Student: The target is a bacterial YbjN domain-containing protein, possibly just one domain of it. What is its site like?

Tutor: It is mostly helical, bordered by a strand and some loops, with a mix of polar and hydrophobic side chains.

Student: The target sequence is MSEKKQTDIELIISYLKHLNIDDQETQKAPNIWVVRQNDADIYIIVAGGFVILQSKIMDVPKANTPTLYRKILELNDNIQESLGAAFGVNKNNEVILKMLRPTKTLSLNDFTYYLTSIAYVADKQIKALKTRFAS

The starting binder, a nanobody numbered sequentially along its chain, is EVQLVESGGGLVQTGDSLRLSCAASGSIPGIYAMAWFRQAPGKQRELVARVYLGNSTKYADFAKVRFTISRDTAKQTVYLQMSSLRPEDTAVYYCAVKHGDDDYWGQGTQVTVSS

This is the structural model for those sequences.
Amino acid sequence: MSEKKQTDIELIISYLKHLNIDDQETQKAPNIWVVRQNDADIYIIVAGGFVILQSKIMDVPKANTPTLYRKILELNDNIQESLGAAFGVNKNNEVILKMLRPTKTLSLNDFTYYLTSIAYVADKQIKALKTRFAS
Amino acid sequence: EVQLVESGGGLVQTGDSLRLSCAASGSIPGIYAMAWFRQAPGKQRELVARVYLGNSTKYADFAKVRFTISRDTAKQTVYLQMSSLRPEDTAVYYCAVKHGDDDYWGQGTQVTVSS
């Protein structure tokens, strides 16, 4: 494990402790933590001098797919709804909400802002999009 | 700036239940903990319960069995379910949030428990 990667892991651990998040119970791999917030699981991933925050919103359903894709594009365009994260569809046909930030200047306040933002958006849109599209 | 609006207080009898609510508005990103405090006449304000991002909780000893804190992140609302209320629970209950380096407080809601 590179010295930079280990330093970034220790940075995230220190931030989770300040937020009263149990870093050992949430840790799923040396560089990965999962924080559950209501309906959302927020993955925190340290790699390559970056932190990635991501959450699965839903599986892409078999019907109404163009309407869903239009809606997630509209959410991305609305800064108040996306708060700096981006919705996308991955190779496993999952709607994913994702944010990437460099660790070099990542303060506790920045990390707290990013983590709380993605947790809010993810929880809100899991409820809203599943209600509209998952049946 | 975060604004907090408490509701659910009132006059009840010993043994009753109450549910307090507190909705946060304004600068919502950055709120990582929400809490209830209480202050009885002539006493210092004391923590009742706090819930953090990721749902870890802290309770005062008097609240551990009888009170439950919960949070709805999509609504940015914190709840305090109080059961088996006693006259010593009479106090003004305050909602508080931690937002970055700052603490924000509501105006308080009165809970009065009669015998």
């Amino acid at each position: 494990m590179s010295e930079k990667k280990q330093t970034d892991i220790e940075l995230i651990i220190s931030y989770l402790k300040h937020l009263n998040i149990d870093d050992q119970e949430t840790q799923k791999a040396p560089n990965i933590w999962v924080v559950r917030q209501n309906d959302a699981d927020i993955y925190i991933i340290v790699a390559g001098g970056f932190v990635i925050l991501q959450s699965k919103i839903m599986d892409v359903p078999k019907a109404n797919t163009p309407t869903l894709y239009r809606k997630i594009l509209e959410l991305n365009d609305n800064i108040q709804e996306s708060l700096g994260a981006a919705f996308g569809v991955n190779k496993n046909n999952e709607v994913i909400l994702k944010m990437l930030r460099p660790t070099k200047t990542l303060s506790l306040n920045d990390f707290t802002y990013y983590l709380t933002s993605i947790a809010y958006v993810a929880d809100k849109q899991i409820k809203a999009l599943k209600t509209r599209f998952a049946s | 700036e975060v604004q907090l609006v408490e509701s659910g207080g009132g006059l009840v009898q010993t043994g009753d239940s109450l549910r307090l609510s507190c909705a946060a508005s304004g600068s919502i990103p950055g709120i990582y903990a929400m809490a209830w405090f209480r202050q009885a006449p002539g006493k210092q304000r004391e923590l009742v319960a706090r819930v953090y991002l990721g749902n870890s909780t802290k309770y005062a000893d008097f609240a551990k069995v009888r009170f439950t804190i919960s949070r709805d992140t999509a609504k940015q609302t914190v709840y305090l379910q109080m059961s088996s209320l006693r006259p010593e629970d009479t106090a003004v209950y305050y909602c508080a949030v931690k937002h970055g380096d700052d603490d924000y407080w509501g105006q308080g809601t009165q809970v009065t428990v009669s015998s």

Tutor: Every structure and outcome here is computed, with each effect resting on how a predicted interface is rated rather than on measurement. We compare each variant with the parent, the best design so far.

Student: What does D101E do in the binder's CDR3?

Tutor: It performs on a par with the parent in silico, so Asp101 stays. Asp101 hydrogen-bonds to the target's Asn109, whereas the longer glutamate only grazes it. That bond may be dispensable while the side chain remains acidic.

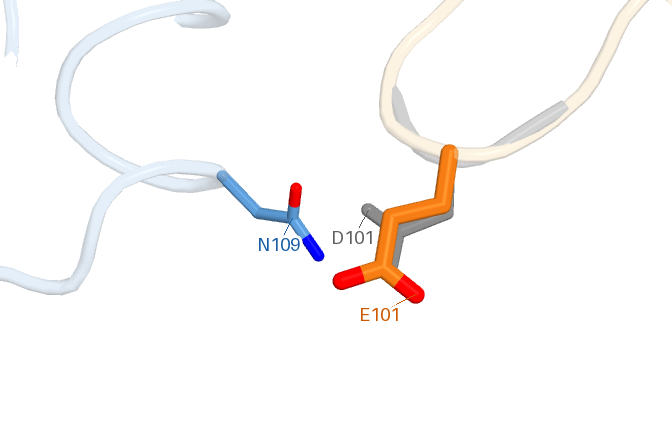
D101E beside the target's Asn109, with the old side chain gray, the new one orange and target residues blue. These views use one predicted model apiece and draw its polar contacts as dashes; the discussion ignores those that don't recur across predictions.

Student: And G54Y, in CDR2?

Tutor: That variant underperforms badly in silico. The backbone of Gly54 hydrogen-bonds to the target's Gln37, but tyrosine yields no reliable pose. The loop probably lies too near the target's strand to fit a ring.

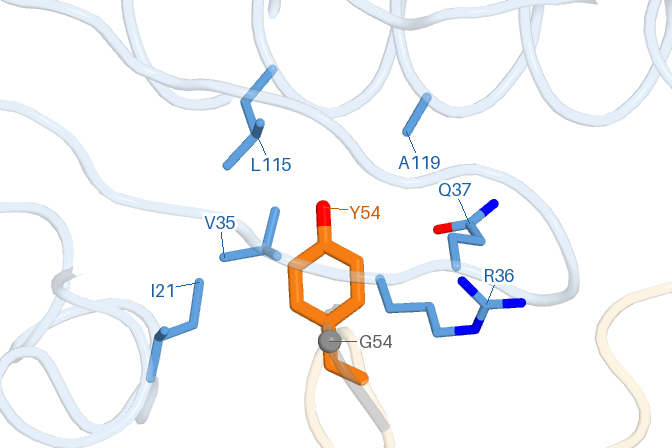
G54Y with the target's Val35, Arg36 and Gln37.

Student: How does D101L fare?

Tutor: It underperforms by a wide margin in silico. Leucine cannot form aspartate's hydrogen bond and hardly reaches the target's Asn109. The binder's framework residues Arg71 and Thr73 also lose their backbone hydrogen bonds to the target's Asn38, suggesting a shift across the interface.

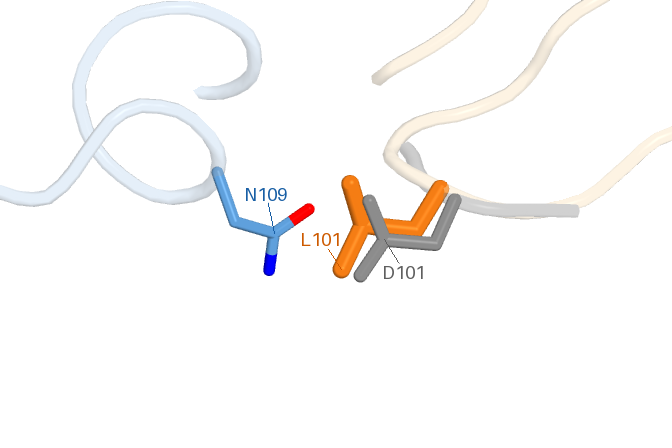
D101L with the target's Asn109.

Student: What about D101W?

Tutor: In silico, it too heavily underperforms. The parent bonds to the target's Asn109, while this variant has no trustworthy placement. Since glutamate is tolerated and both hydrophobic residues fare poorly, the position seems to prefer polarity, perhaps a negative charge.

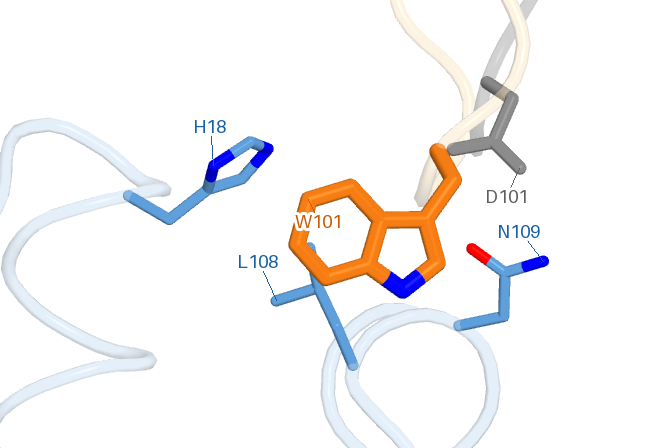
D101W with the target's His18, Leu108 and Asn109.

Student: What happens with I28P, in CDR1?

Tutor: It comes out about level in silico, and Ile28 is retained. Isoleucine only brushes the target's Tyr120, while proline rests against it. An added contact evidently need not improve a design.

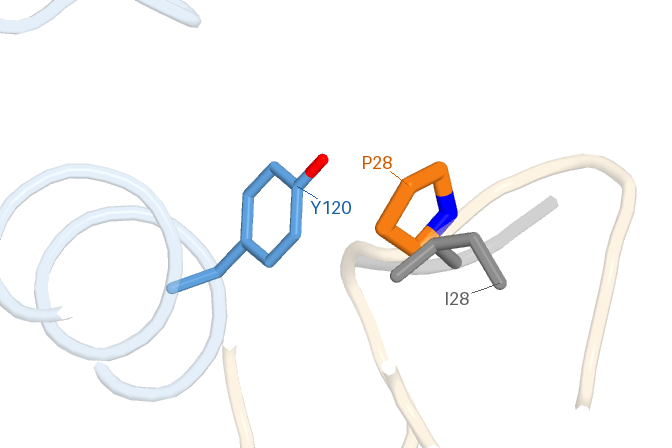
I28P with the target's Tyr120.

Student: And S56N, in CDR2?

Tutor: This variant outperforms the parent in silico and takes its place. Ser56 hydrogen-bonds to both the backbone and side chain of the target's Asn20, and Asn56 keeps just the backbone bond. Meanwhile, the binder's Leu53 gains contact with the target's Ile21. The longer amide may let the loop settle against that hydrophobic residue.

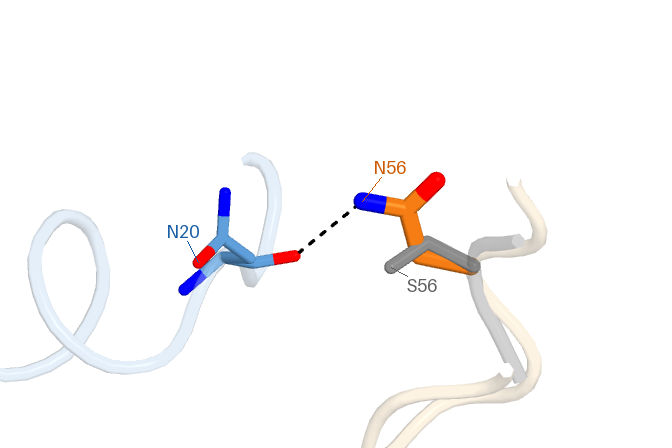
S56N with the target's Asn20.

Student: With Asn56 in place, what does Y32F do in CDR1?

Tutor: It sharply underperforms in silico. Tyr32 lies against the target's Leu19 and Thr112, but phenylalanine leaves the complex without a dependable pose. Only the hydroxyl is removed, and it has no apparent hydrogen bond to the target, so the contacts don't explain the drop.

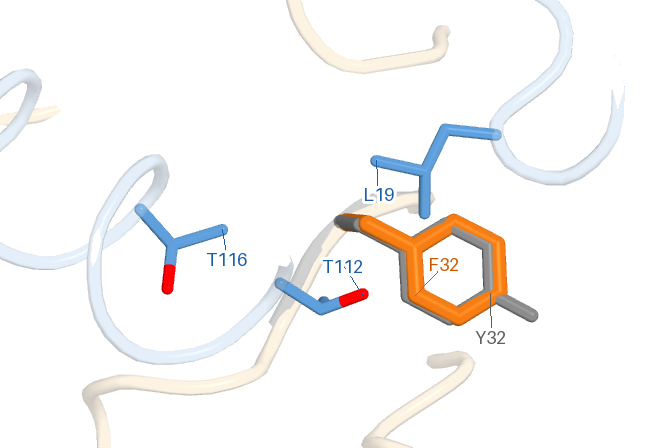
Y32F with the target's Leu19, Thr112 and Thr116.

Student: How about Y52S, in CDR2?

Tutor: The swap underperforms severely in silico. Tyr52 leans on the target's Asn20, and with serine no convincing arrangement emerges. Serine retains a hydroxyl but lacks the ring's reach and broad face, which likely support this edge of the interface.

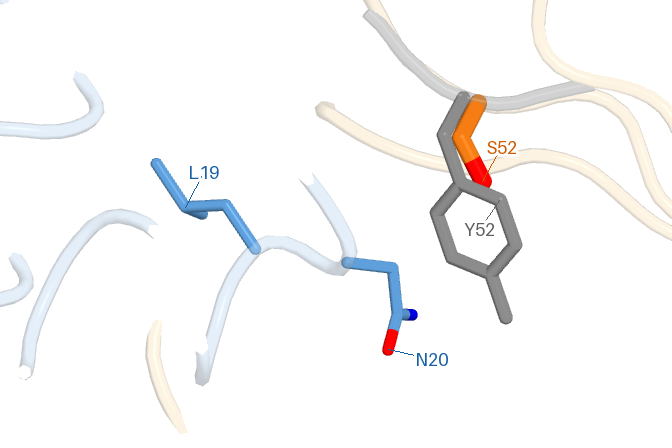
Y52S with the target's Leu19 and Asn20.

Student: What comes of Y32M?

Tutor: It underperforms in silico, though less than phenylalanine does. Methionine keeps tyrosine's contact with the target's Thr112 but loses Leu19. The binder's Leu53 picks up the target's Leu19 and lets go of Leu115. Taken together, the swaps here suggest that neither a ring nor hydrophobicity alone replaces tyrosine.

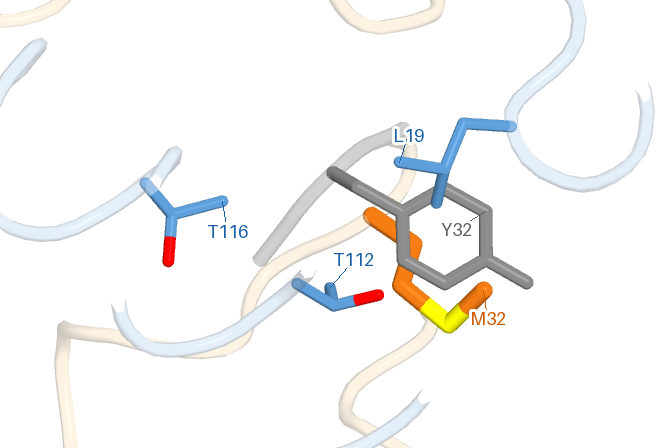
Y32M with the target's Leu19, Thr112 and Thr116.

Student: And L53W, in CDR2?

Tutor: In silico, the variant greatly underperforms. Leu53 nestles among the target's Ile21, Gln37, Leu115 and Thr116, and tryptophan adds Val35 and Ala119. The binder's Asp101 also gains a backbone hydrogen bond to the target's Asn109, and its Asp72 no longer sits near the target's like-charged Asp123. However, the binder's Gly54 and Arg71 lose their backbone bonds to the target's Gln37 and Asn38, respectively. The bulky ring plausibly pries that region apart.

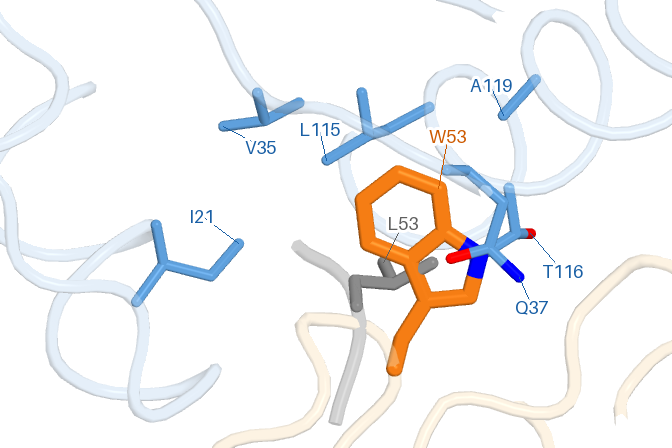
L53W with the target's Ile21, Val35, Gln37, Leu115, Thr116 and Ala119.

Student: What does G54Y do now that the parent carries Asn56?

Tutor: Again it underperforms badly in silico. Glycine's backbone bond to the target's Gln37 gives way to an uncertain pose, so the nearby swap apparently makes no room for tyrosine.

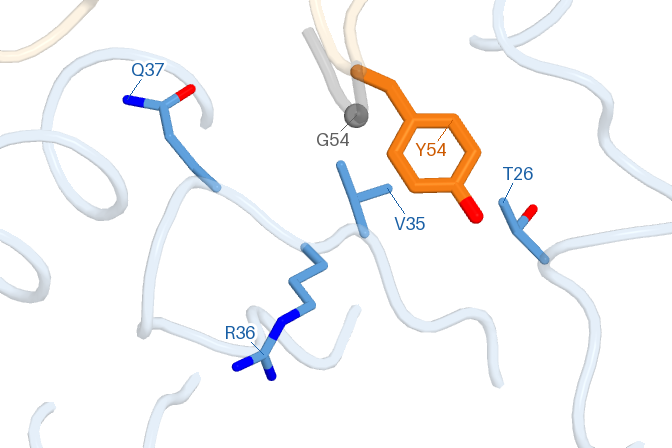
G54Y with the target's Thr26, Val35, Arg36 and Gln37.

Student: How does P29Y fare in CDR1?

Tutor: It underperforms the parent in silico. Pro29 sits against the target's Tyr113 and Ser117. Tyrosine keeps Tyr113 and reaches Leu83 and Tyr120, but gives up Ser117. A compact residue may fit better against this helix.

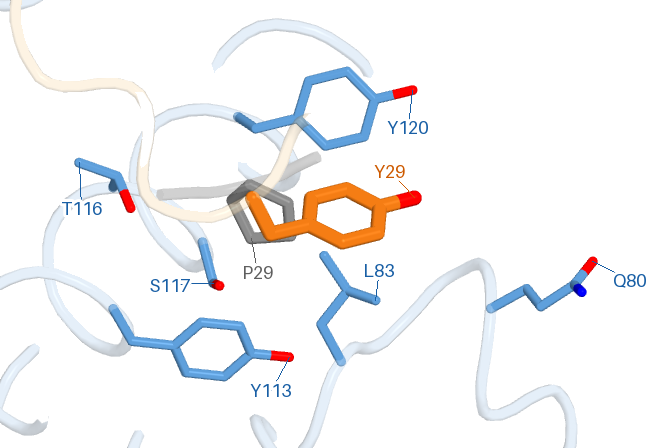
P29Y with the target's Leu83, Tyr113, Ser117 and Tyr120.

Student: What about L53M?

Tutor: Methionine outperforms leucine in silico, making this variant the parent. Both touch the target's Ile21, Gln37, Leu115 and Thr116, so the contacts alone don't explain the gain. A flexible, unbranched chain may fit this partly hydrophobic pocket more comfortably, without tryptophan's bulk.

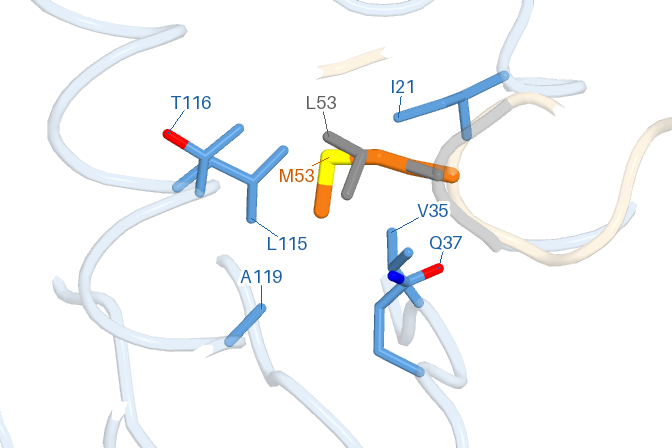
L53M with the target's Ile21, Gln37, Leu115 and Thr116.

Student: And G100L, in CDR3?

Tutor: In silico it outperforms the parent, so Leu100 is carried forward alongside Asn56 and Met53. Gly100 scarcely meets the target's Asn109, whereas leucine packs against Asn109, Thr112 and Tyr113. It probably fills vacant space, covering the threonine methyl group and part of the aromatic ring.

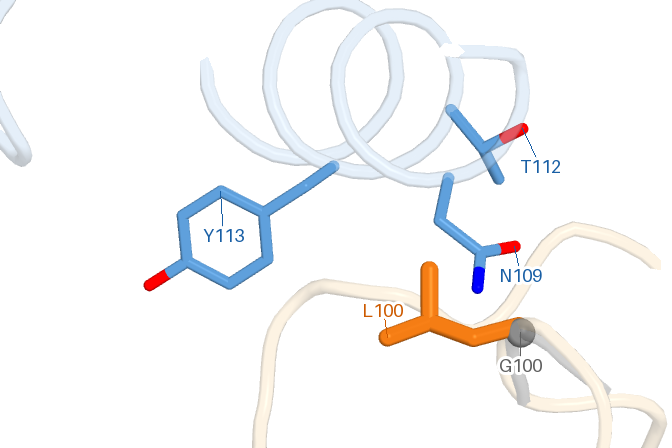
G100L with the target's Asn109, Thr112 and Tyr113.

Student: What does P29A do?

Tutor: It roughly matches the parent in silico, and Pro29 stays. In this parent, proline touches the target's Leu83, Tyr113 and Ser117, while alanine retains only Tyr113. A backbone-to-backbone hydrogen bond now present between the binder's Gly54 and the target's Arg36 also disappears. Given tyrosine's result, compactness seems to matter more here than proline's ring.

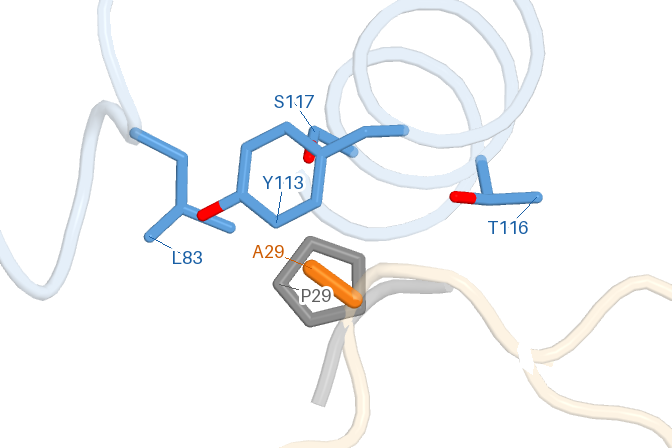
P29A with the target's Leu83, Tyr113, Thr116 and Ser117.

Student: How about G54N?

Tutor: That swap underperforms by a long way in silico. Asparagine touches the target's Ile21 but forfeits glycine's backbone bonds to Arg36 and Gln37. The binder's Met53 loses the target's Ile21 and Gln37, and its Arg71 loses the bond to the target's Asn38. As with tyrosine, a side chain seems to obstruct the close approach, or to disfavor a bend that glycine allows.

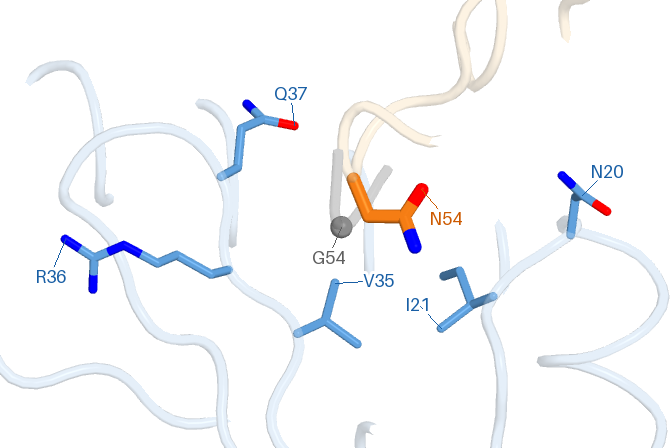
G54N with the target's Ile21, Arg36 and Gln37.

Student: What happens with L100S?

Tutor: Serine underperforms leucine in silico. Of leucine's contacts with the target's Asn109, Thr112 and Tyr113, only Thr112 remains, and the binder's Asp101 loses its bond to the target's Asn109. Like glycine, serine is probably too small to cover this patch.

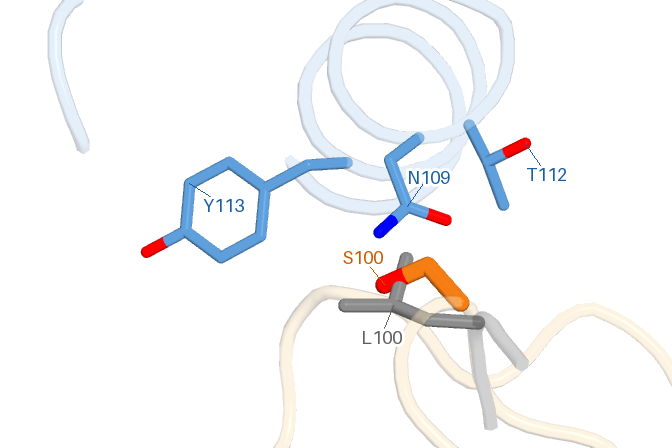
L100S with the target's Asn109, Thr112 and Tyr113.

Student: And G30T, in CDR1?

Tutor: The variant strongly underperforms in silico. Gly30 makes a backbone hydrogen bond to the target's Thr116, which threonine trades for contact with Tyr113. The binder's Pro29 and Leu100 both lose that tyrosine, and its Gly54 loses the bond to the target's Arg36. The branched side chain likely pushes the loop off the helix.

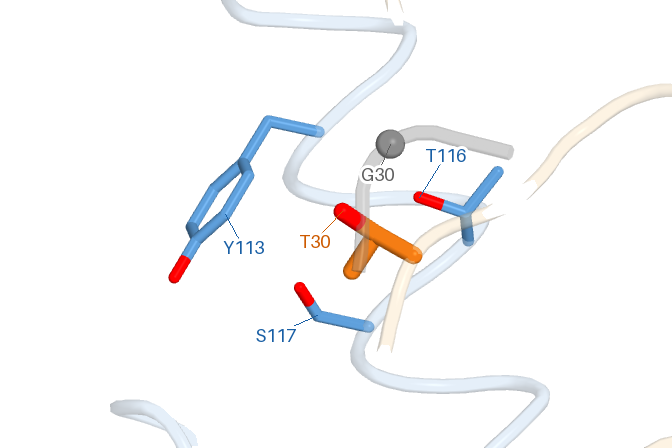
G30T with the target's Tyr113, Thr116 and Ser117.

Student: Which design is best overall?

Tutor: The one combining S56N, L53M and G100L. It far outperforms the starting nanobody in silico and has a confidently predicted interface, though whether it really binds is unknown.

Its sequence is EVQLVESGGGLVQTGDSLRLSCAASGSIPGIYAMAWFRQAPGKQRELVARVYMGNNTKYADFAKVRFTISRDTAKQTVYLQMSSLRPEDTAVYYCAVKHLDDDYWGQGTQVTVSS

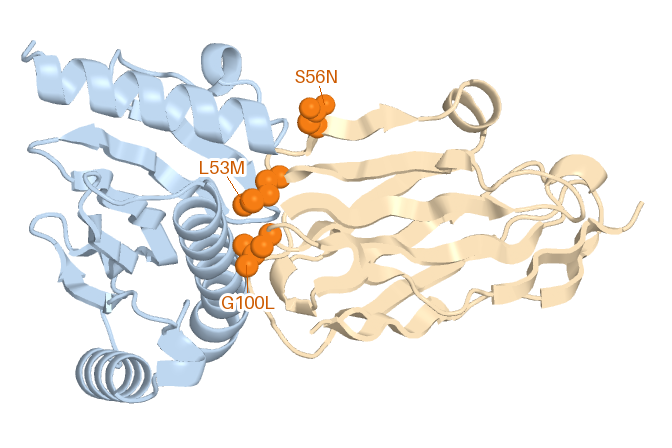
The whole final complex, with the target pale blue, the binder pale orange and side chains that differ from the start as orange spheres.

Student: So what does this target want from a binder?

Tutor: The predictions favor glycine at binder positions 30 and 54, where the backbone bonds to the target's Thr116 and to its Arg36 and Gln37. They favor a flexible hydrophobic methionine at 53, near the target's Ile21 and Leu115, and leucine at 100, across the target's Asn109, Thr112 and Tyr113.

Around the target's Leu19 and Asn20, they prefer tyrosines at binder positions 32 and 52 and asparagine at 56. Position 29 is best kept compact and 101 acidic. The binder's framework contributes too, with Arg71, Thr73, Ala74 and Gln76 meeting the target around Asn38, Tyr120 and Asp123, and Asp72 forming a salt bridge to the target's Lys127, although no swap tests those positions.

The predictions argue against adding side chains at 30 or 54, placing large rings at 29 or 53, replacing the tyrosines at 32 or 52, shrinking 100 or making 101 hydrophobic. Extra contacts appear most useful when they leave the existing backbone hydrogen bonds intact.